# Mutating a nanobody against a Dyadobacter chenwenxiniae lipid-binding hydrolase

The target was a lipid-binding hydrolase from Dyadobacter chenwenxiniae.

Target sequence, possibly a single domain: MKKYLLFSMLMLILGGCEKDNLPDKMPEVYVYANVNGEKFRYEGEEDYFAENKPWVPQFQLGAFLSDFEGLAFSTEDALSGKSQTLKINSATFSDSRYTEYSSGDYSNAGKPTNGKCTITHADNYVVEGTFYFDVYDEDGYGNKKLSIKDGRFRVKYN

Starting nanobody, numbered sequentially along the chain: QVQLVESGGGLVQAGGSLRLSCAASGRTSSIEATGWFRQAPGKEREFVAVVRFISGSTDYAHSVKGRFTISRDNAKNTVYLQMNSLKPEDTAVYYCAVRLNEGDVNMRIYWGQGTQVTVSS

Backbone model:
């Protein structure tokens, strides 16, 4: 049985997730992306998950705009504690009309994400990085592709 | 993986009550939330209610708050929607949906086939 790591609150570290047009006040936790030309913006404290699982190995990230709307992905390897680029093994996205898009994974022969997650900062408390991936309709088998681009995040492990 | 079976729909007069059931089977230990949605003819599917498994918290669409109650019975893997003071505008196909933490991806959504609710004036 796997356990969550318990983290105490720490002062935010904004390094490694910088863009030219960053706002004056960055949220402590965020997940941003461009989904087929539309912005995805998660800025919250509780409606996300971020778990590093060295024993699998994998890193998992997800953020929910509502209980049935959000995005999530997992990587083929775990975080190393250094900057690194990881292949995204599987991903899902559910839009504001509750249409689900997904990819194949280890147990399902759906279409690949062709995605990567690049870690720009990782310590015992927070992880920051970028990502992109593709997902498809019909449980990852369909021909309607949805491209998630310009993904950026800063999250606390939970 | 997970199968959902809705029941309890039917025809009822305005002001009446119905209780919908959403019975889940299969790999139910990963369910993190169960929701009810509805779709009236010619309209978009809309959120009705949700119960979250870890926190136990619930939430409702404004149009049903105070009239509908979502609850769960973990022993039966079943979520209920008690609908009181029904109005003709509540007429729709009602769907349940679950969000799961499953496999390599922590977000999967499964939908039931729906049950018809018709409220006559």
């Amino acid at each position: 049985m796997k356990k969550y790591l318990l983290f105490s609150m720490l002062m935010l570290i904004l390094g490694g997730c910088e863009k030219d047009n960053l706002p004056d006040k960055m949220p402590e936790v965020y997940v941003y992306a461009n989904v087929n030309g539309e912005k995805f913006r998660y800025e919250g404290e509780e409606d996300y998950f971020a778990e590093n699982k060295p024993w699998v190995p994998q890193f998992q990230l997800g953020a929910f705009l509502s209980d049935f709307e959000g995005l999530a992905f997992s990587t083929e390897d775990a975080l190393s504690g250094k900057s690194q680029t990881l292949k995204i093994n599987s991903a899902t996205f559910s839009d504001s009309r509750y249409t689900e898009y997904s990819s194949g994974d280890y147990s399902n022969a759906g279409k690949p994400t062709n995605g990567k997650c690049t870690i720009t900062h990782a310590d015992n408390y927070v992880v920051e990085g970028t990502f992109y991936f593709d997902v498809y309709d019909e449980d990852g088998y369909g021909n309607k592709k949805l491209s998630i681009k310009d993904g950026r995040f800063r999250v606390k492990y939970n | 993986q997970v199968q959902l079976v809705e029941s309890g729909g039917g025809l009822v007069q305005a002001g009446g009550s119905l209780r919908l059931s959403c019975a889940a089977s299969g790999r139910t230990s990963s369910i993190e939330a169960t929701g009810w949605f509805r779709q009236a003819p010619g309209k978009e599917r809309e959120f009705v209610a949700v119960v979250r498994f870890i926190s136990g918290s619930t939430d409702y669409a404004h149009s049903v708050k105070g009239r509908f109650t979502i609850s769960r019975d973990n022993a039966k893997n079943t979520v209920y929607l008690q609908m009181n003071s029904l109005k003709p505008e509540d007429t729709a196909v009602y769907y349940c949906a679950v969000r799961l933490n499953e496999g390599d991806v922590n977000m999967r959504i499964y939908w039931g086939q729906g049950t018809q609710v018709t409220v006559s004036s």

All structures were predicted, and each binding outcome was computed from the modelled interface rather than measured.

1. The first trial combined R99L and N106V in CDR3. Arg99 had lain against target Phe64 and Phe68 and hydrogen-bonded to the Asp67 backbone, while Asn106 had touched target Phe49 and bonded to Gln60. The pair ranked far worse than the starting sequence. No reliable binding pose emerged, possibly because both replacements lacked side-chain hydrogen-bonding groups.

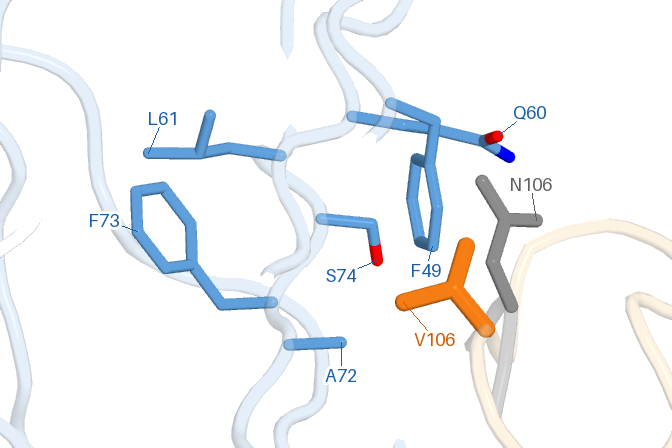
N106V near target Phe49 and Gln60, with the old side chain gray, the new one orange and target residues blue. Here and below, any dashes link polar atoms that lie close in one sampled model; the text follows the consensus of the predictions, so the two can differ.

2. V50L lengthened a CDR2 side chain that had rested against target Asp67. The predicted effect was strongly negative. The nanobody could not be placed with confidence; leucine may have been too long for the space beside Asp67.

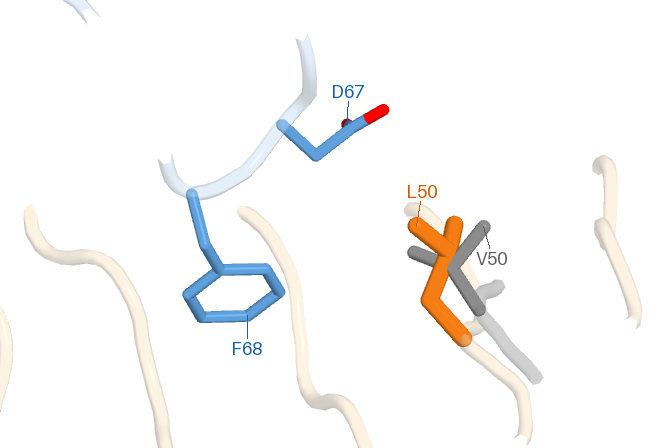
V50L beside target Asp67 and Phe68.

3. N106R and M107F changed CDR3 neighbours. Asn106 had contacted target Phe49 and Gln60, and Met107 had covered target Phe64, Gly70, Leu71, Thr92 and Phe93. The design ranked better and became the parent sequence. Arg106 formed a salt bridge with target Asp139 and hydrogen bonds to Ser90 and the Ser103 backbone. Phe107 covered much of methionine's patch plus target Ala72 and Ser94. Either the charge pairing or the broad ring could have helped.

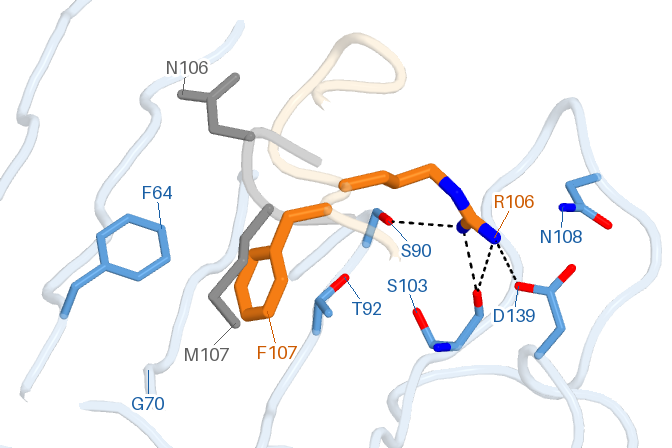
M107F and N106R among target Phe64, Ser90, Thr92 and Asp139.

4. R99S and V105T altered the CDR3 arginine beside target Phe64, Asp67 and Phe68, and a valine lying on target Phe49, Gln60 and Ala72 through Ser74. By the model, this variant was far less likely to bind. The pose shifted, Ser99 kept only Phe68, and Thr105 merely grazed the target. Losing arginine's reach or adding a hydroxyl to a partly nonpolar patch may have been responsible.

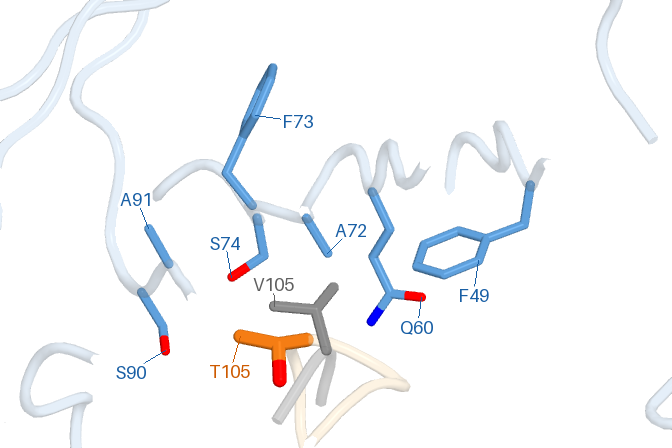
V105T near target Phe49, Gln60 and Ser74.

5. G35V added a side chain in CDR1, where glycine had only brushed target Phe68. The mutation was predicted to impair binding. Val35 pressed against Phe68, but binder Phe107 lost target Gly70 and Phe93, suggesting that the added bulk disturbed the fit elsewhere.

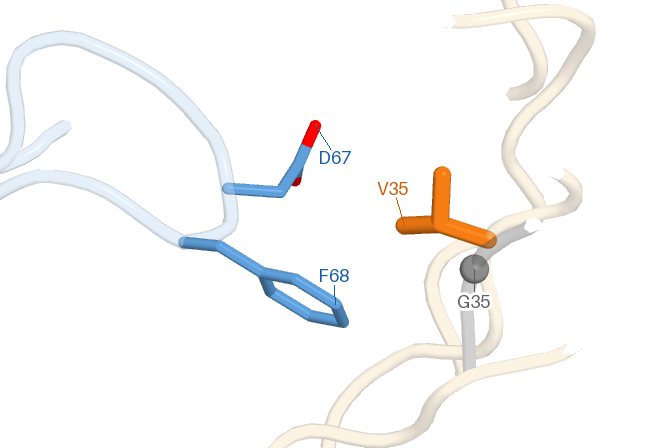
G35V beside target Asp67 and Phe68.

6. T34P replaced a CDR1 threonine in faint contact with target Phe68. It ranked worse than the parent sequence. Pro34 made no lasting target contact, and binder Arg99 lost its packing against target Phe64 and Phe68. Proline's constrained backbone may have distorted the support for CDR3.

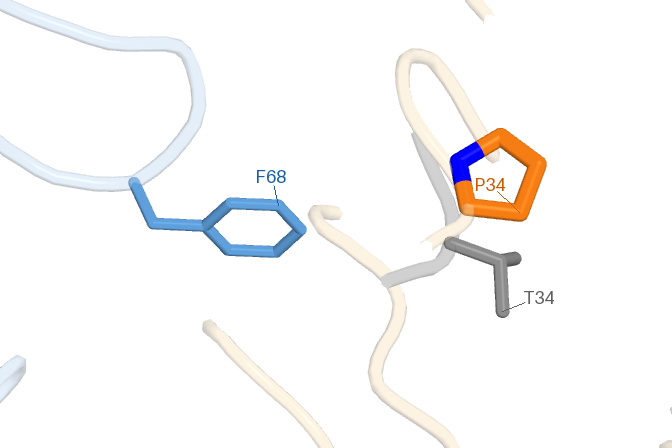
T34P near target Phe68.

7. R108P exchanged the CDR3 arginine that had formed a salt bridge with target Asp139. The predicted effect was negative. Pro108 met target Phe64 and Thr92 in a shifted pose, and binder Asp104 lost hydrogen bonds to target Ser74 and Asn89. The new packing apparently could not offset the missing charge and stiffer loop.

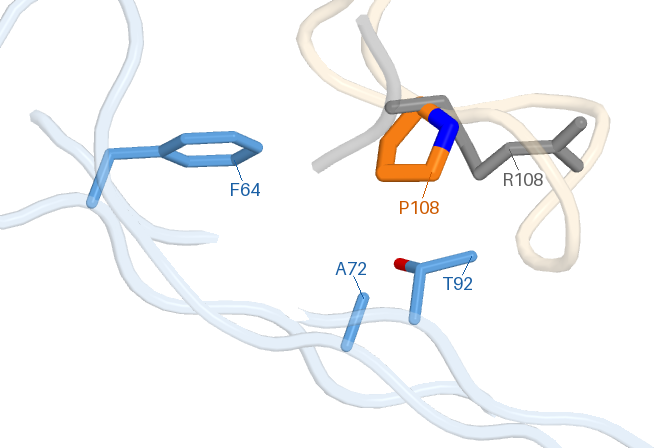
R108P near target Phe64, Ala72 and Thr92, with the old binder laid onto the new pose.

8. G35L put leucine in place of the CDR1 glycine at the edge of target Phe68. It ranked far worse. No dependable pose was found, but together with G35V the result suggested a tight space where larger side chains cost more.

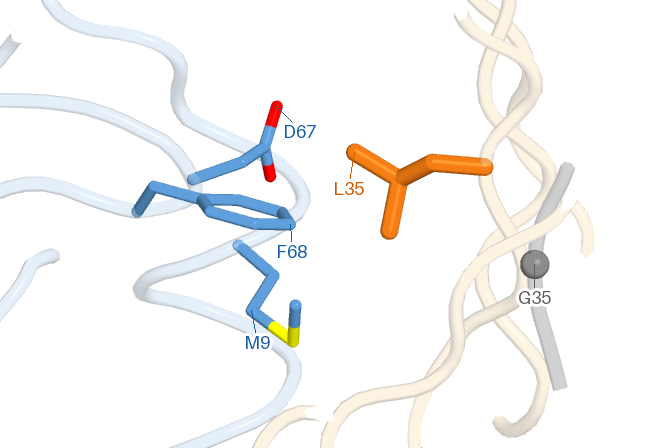
G35L with target Met9, Asp67 and Phe68.

9. A33V enlarged a CDR1 alanine that had grazed target Asp67 and Phe68, while R108K swapped a CDR3 partner of target Asp139. The pair was predicted to improve binding and was carried forward. Val33 packed against both loop residues, and Lys108 kept the salt bridge while also touching target Glu100. The gain plausibly came from closer packing at either site, with the charge preserved.

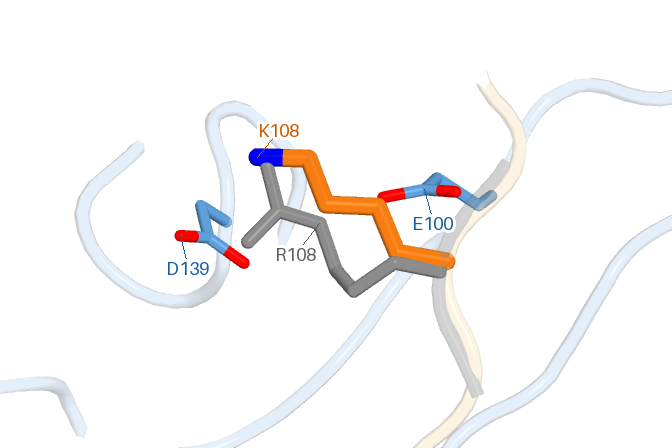
R108K with target Glu100 and Asp139.

10. R99I and D104L replaced two charged CDR3 residues. Arg99 had engaged target Phe64, Asp67 and Phe68; Asp104 had hydrogen-bonded to target Gln58, Ser74 and Asn89, close to the like-charged target Asp105. The design ranked far worse than the new parent sequence. Ile99 retained only Phe68, and Leu104 scarcely reached target Gln60. The lost contacts probably outweighed any relief of charge repulsion.

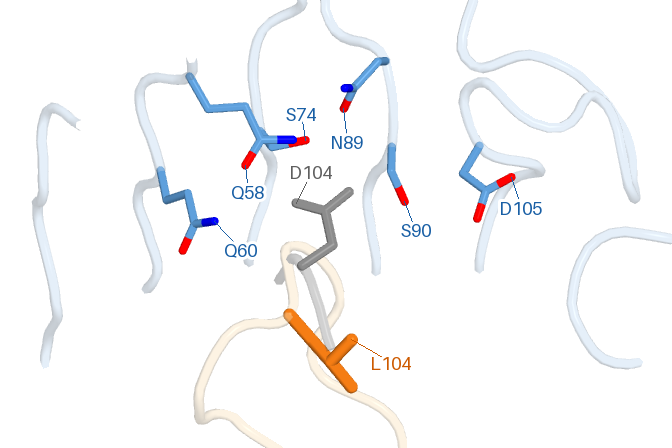
D104L among target Gln58, Ser74, Asn89 and Asp105.

11. R99Y changed only the CDR3 arginine that had contacted target Phe64, Phe68 and the Asp67 backbone. By the model, the variant was less likely to bind. Tyr99 kept both aromatic contacts but not the backbone hydrogen bond, and binder Phe107 lost part of its patch. Packing alone therefore seemed insufficient to replace arginine.

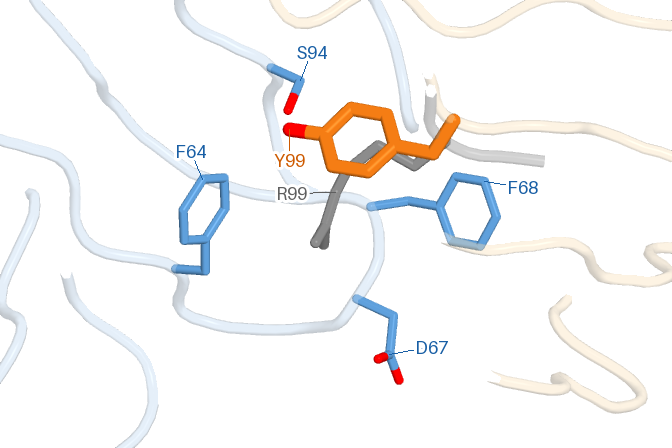
R99Y beside target Phe64, Asp67 and Phe68.

12. K108N neutralised the CDR3 lysine that had touched target Glu100 and paired with Asp139. It ranked worse. Asn108 found no steady partner, and binder Asp104 and Val105 lost contacts with target Ser74. This acidic corner appeared to suit a long, positive side chain.

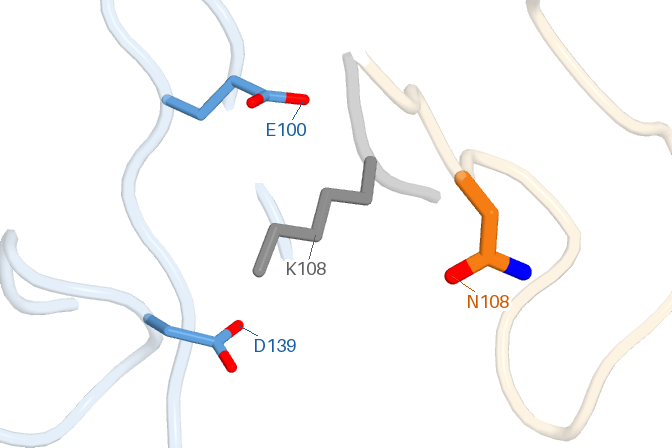
K108N near target Glu100 and Asp139.

13. V33F in CDR1 and R52Y in CDR2 introduced two rings. Val33 had rested on target Asp67 and Phe68, and Arg52 had formed a salt bridge with Asp67. The predicted effect was strongly negative. Phe33 kept valine's partners and Tyr52 hydrogen-bonded to Asp67, but binder Val50 lost touch with that aspartate. Crowding or the missing salt bridge could explain the result.

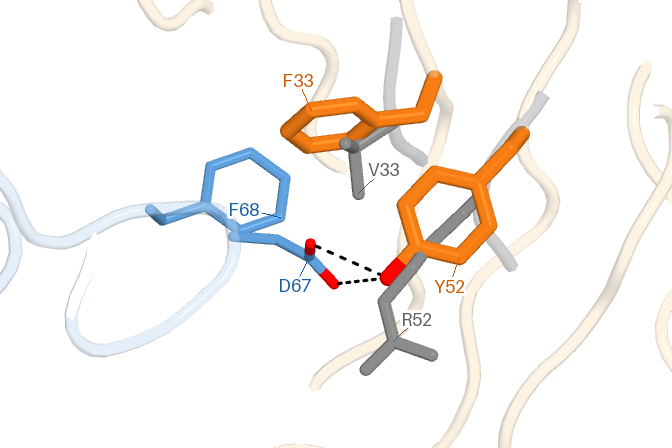
V33F and R52Y around target Asp67 and Phe68.

14. G35D in CDR1 and A97Y in CDR3 replaced small residues facing target Phe68, which Gly35 had skimmed and Ala97 had packed against. The pair was predicted to impair binding severely. No trustworthy pose remained. A charge beside the hydrophobic ring, or too much bulk around it, may have prevented docking.

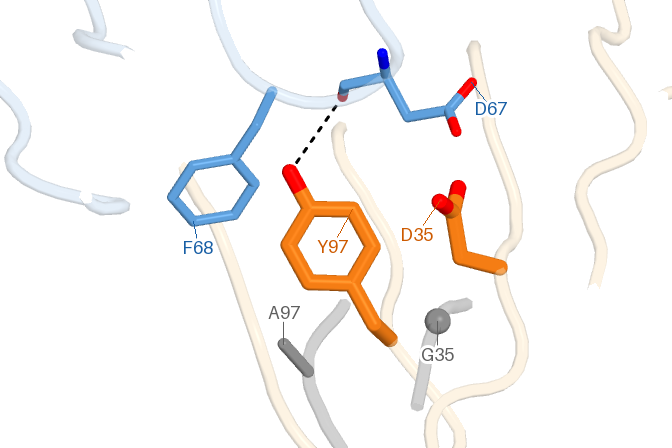
A97Y and G35D near target Asp67 and Phe68.

15. R52Y and F107K changed the CDR2 partner of target Asp67 and the CDR3 ring lying across target Phe64, Gly70 and Thr92 through Ser94. The design ranked far worse. Tyr52 again offered a hydrogen bond in place of a salt bridge, while Lys107 left the ring's patch to pair with target Asp139. Uncovering that patch was plausibly costly, although neither mutation was tested alone.

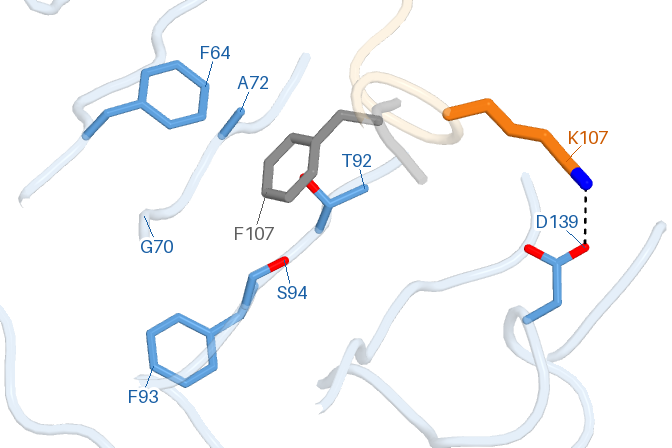
F107K with target Phe64, Thr92, Phe93 and Asp139.

16. V33F and V98Y enlarged two valines. Val33 in CDR1 had contacted target Asp67 and Phe68, and Val98 in CDR3 had hardly reached Phe68. Binding became far less likely, by the model. Phe33 held only Asp67, the binder's Tyr98 made no consistent target contact, and binder Ala97 lost Phe68. Either ring may have disrupted the fit around this target loop.

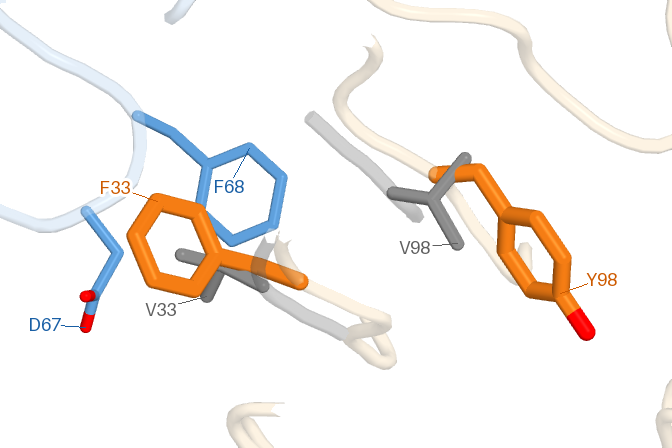
V33F and V98Y beside target Asp67 and Phe68.

17. V105A trimmed the CDR3 valine that had lain on target Phe49, Gln60 and Ala72 through Ser74. The predicted effect was positive, and the mutation joined the parent sequence. Ala105 kept all those partners except Ala72. Binder Asp104 traded side-chain hydrogen bonds to target Ser74 and Asn89 for bonds from its own backbone to Ser74 and Ser90. The smaller residue probably let CDR3 settle closer to the target's strands.

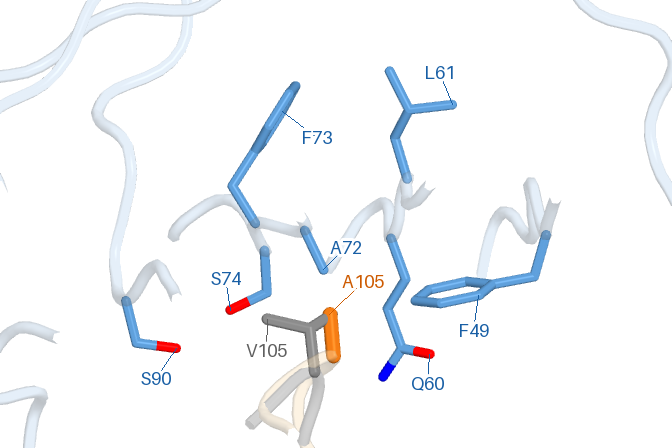
V105A among target Phe49, Gln60, Phe73 and Ser74.

18. V33S and A105G shrank the CDR1 valine on target Asp67 and Phe68 and the CDR3 alanine on target Phe49, Gln60, Phe73 and Ser74. The design ranked about the same, so the parent sequence was retained. Ser33 kept both contacts and hydrogen-bonded to Asp67. Gly105 only brushed its patch, while the backbone of binder Gly103 bonded to target Gln60. New hydrogen bonds may have balanced the lost packing.

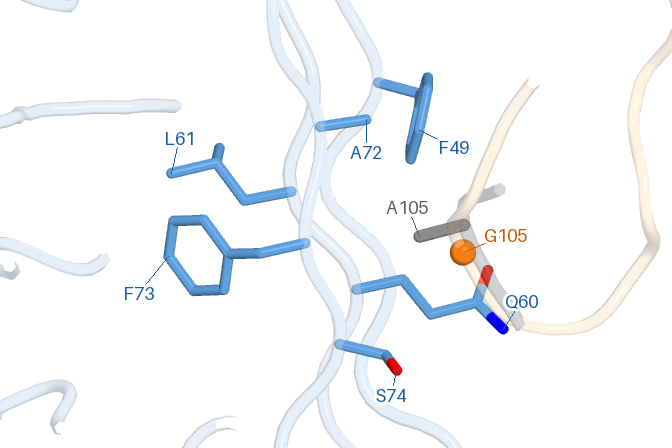
A105G near target Phe49, Gln60, Phe73 and Ser74.

The best design came from trial 17 and carried A33V, V105A, N106R, M107F and R108K. It ranked far better than the start, and its interface was predicted with confidence.

Final sequence: QVQLVESGGGLVQAGGSLRLSCAASGRTSSIEVTGWFRQAPGKEREFVAVVRFISGSTDYAHSVKGRFTISRDNAKNTVYLQMNSLKPEDTAVYYCAVRLNEGDARFKIYWGQGTQVTVSS

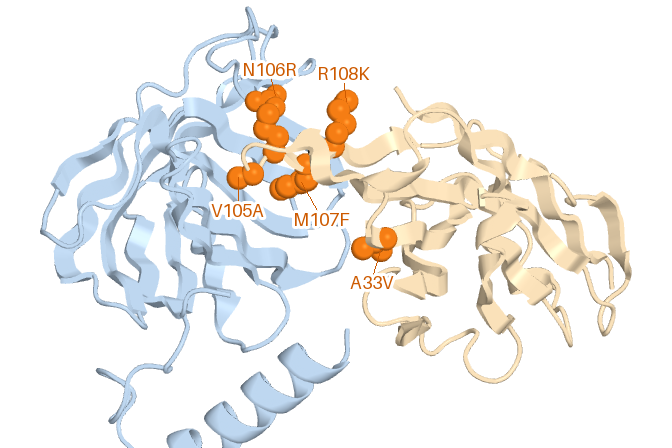
The final complex, with the target pale blue, the binder pale orange and side chains that differ from the start as orange spheres.

The predictions favored a close fit around the target's Asp67–Phe68 loop. Binder Val33, Phe37, Ala97 and Ile109 supplied nonpolar packing for Phe68, Val50 and the positive Arg52 met Asp67, and Arg99 combined packing with a hydrogen bond to the loop's backbone. In the framework, Phe37 and Trp111 touched target Tyr98, and Glu44 paired with target Arg97.

Along the target's strands, the favored CDR3 had hydrogen bonding at 104, a small side chain at 105, arginine at 106, a hydrophobic ring at 107, and a positive charge at 108 facing target Glu100 and Asp139. The predictions argued against extra bulk at binder positions 35 and 50, proline at 34, and proline or asparagine at 108. Every design lacking Arg99 ranked worse. So did those with Phe33, Tyr52, Leu104 or Lys107, although these appeared only in paired mutations.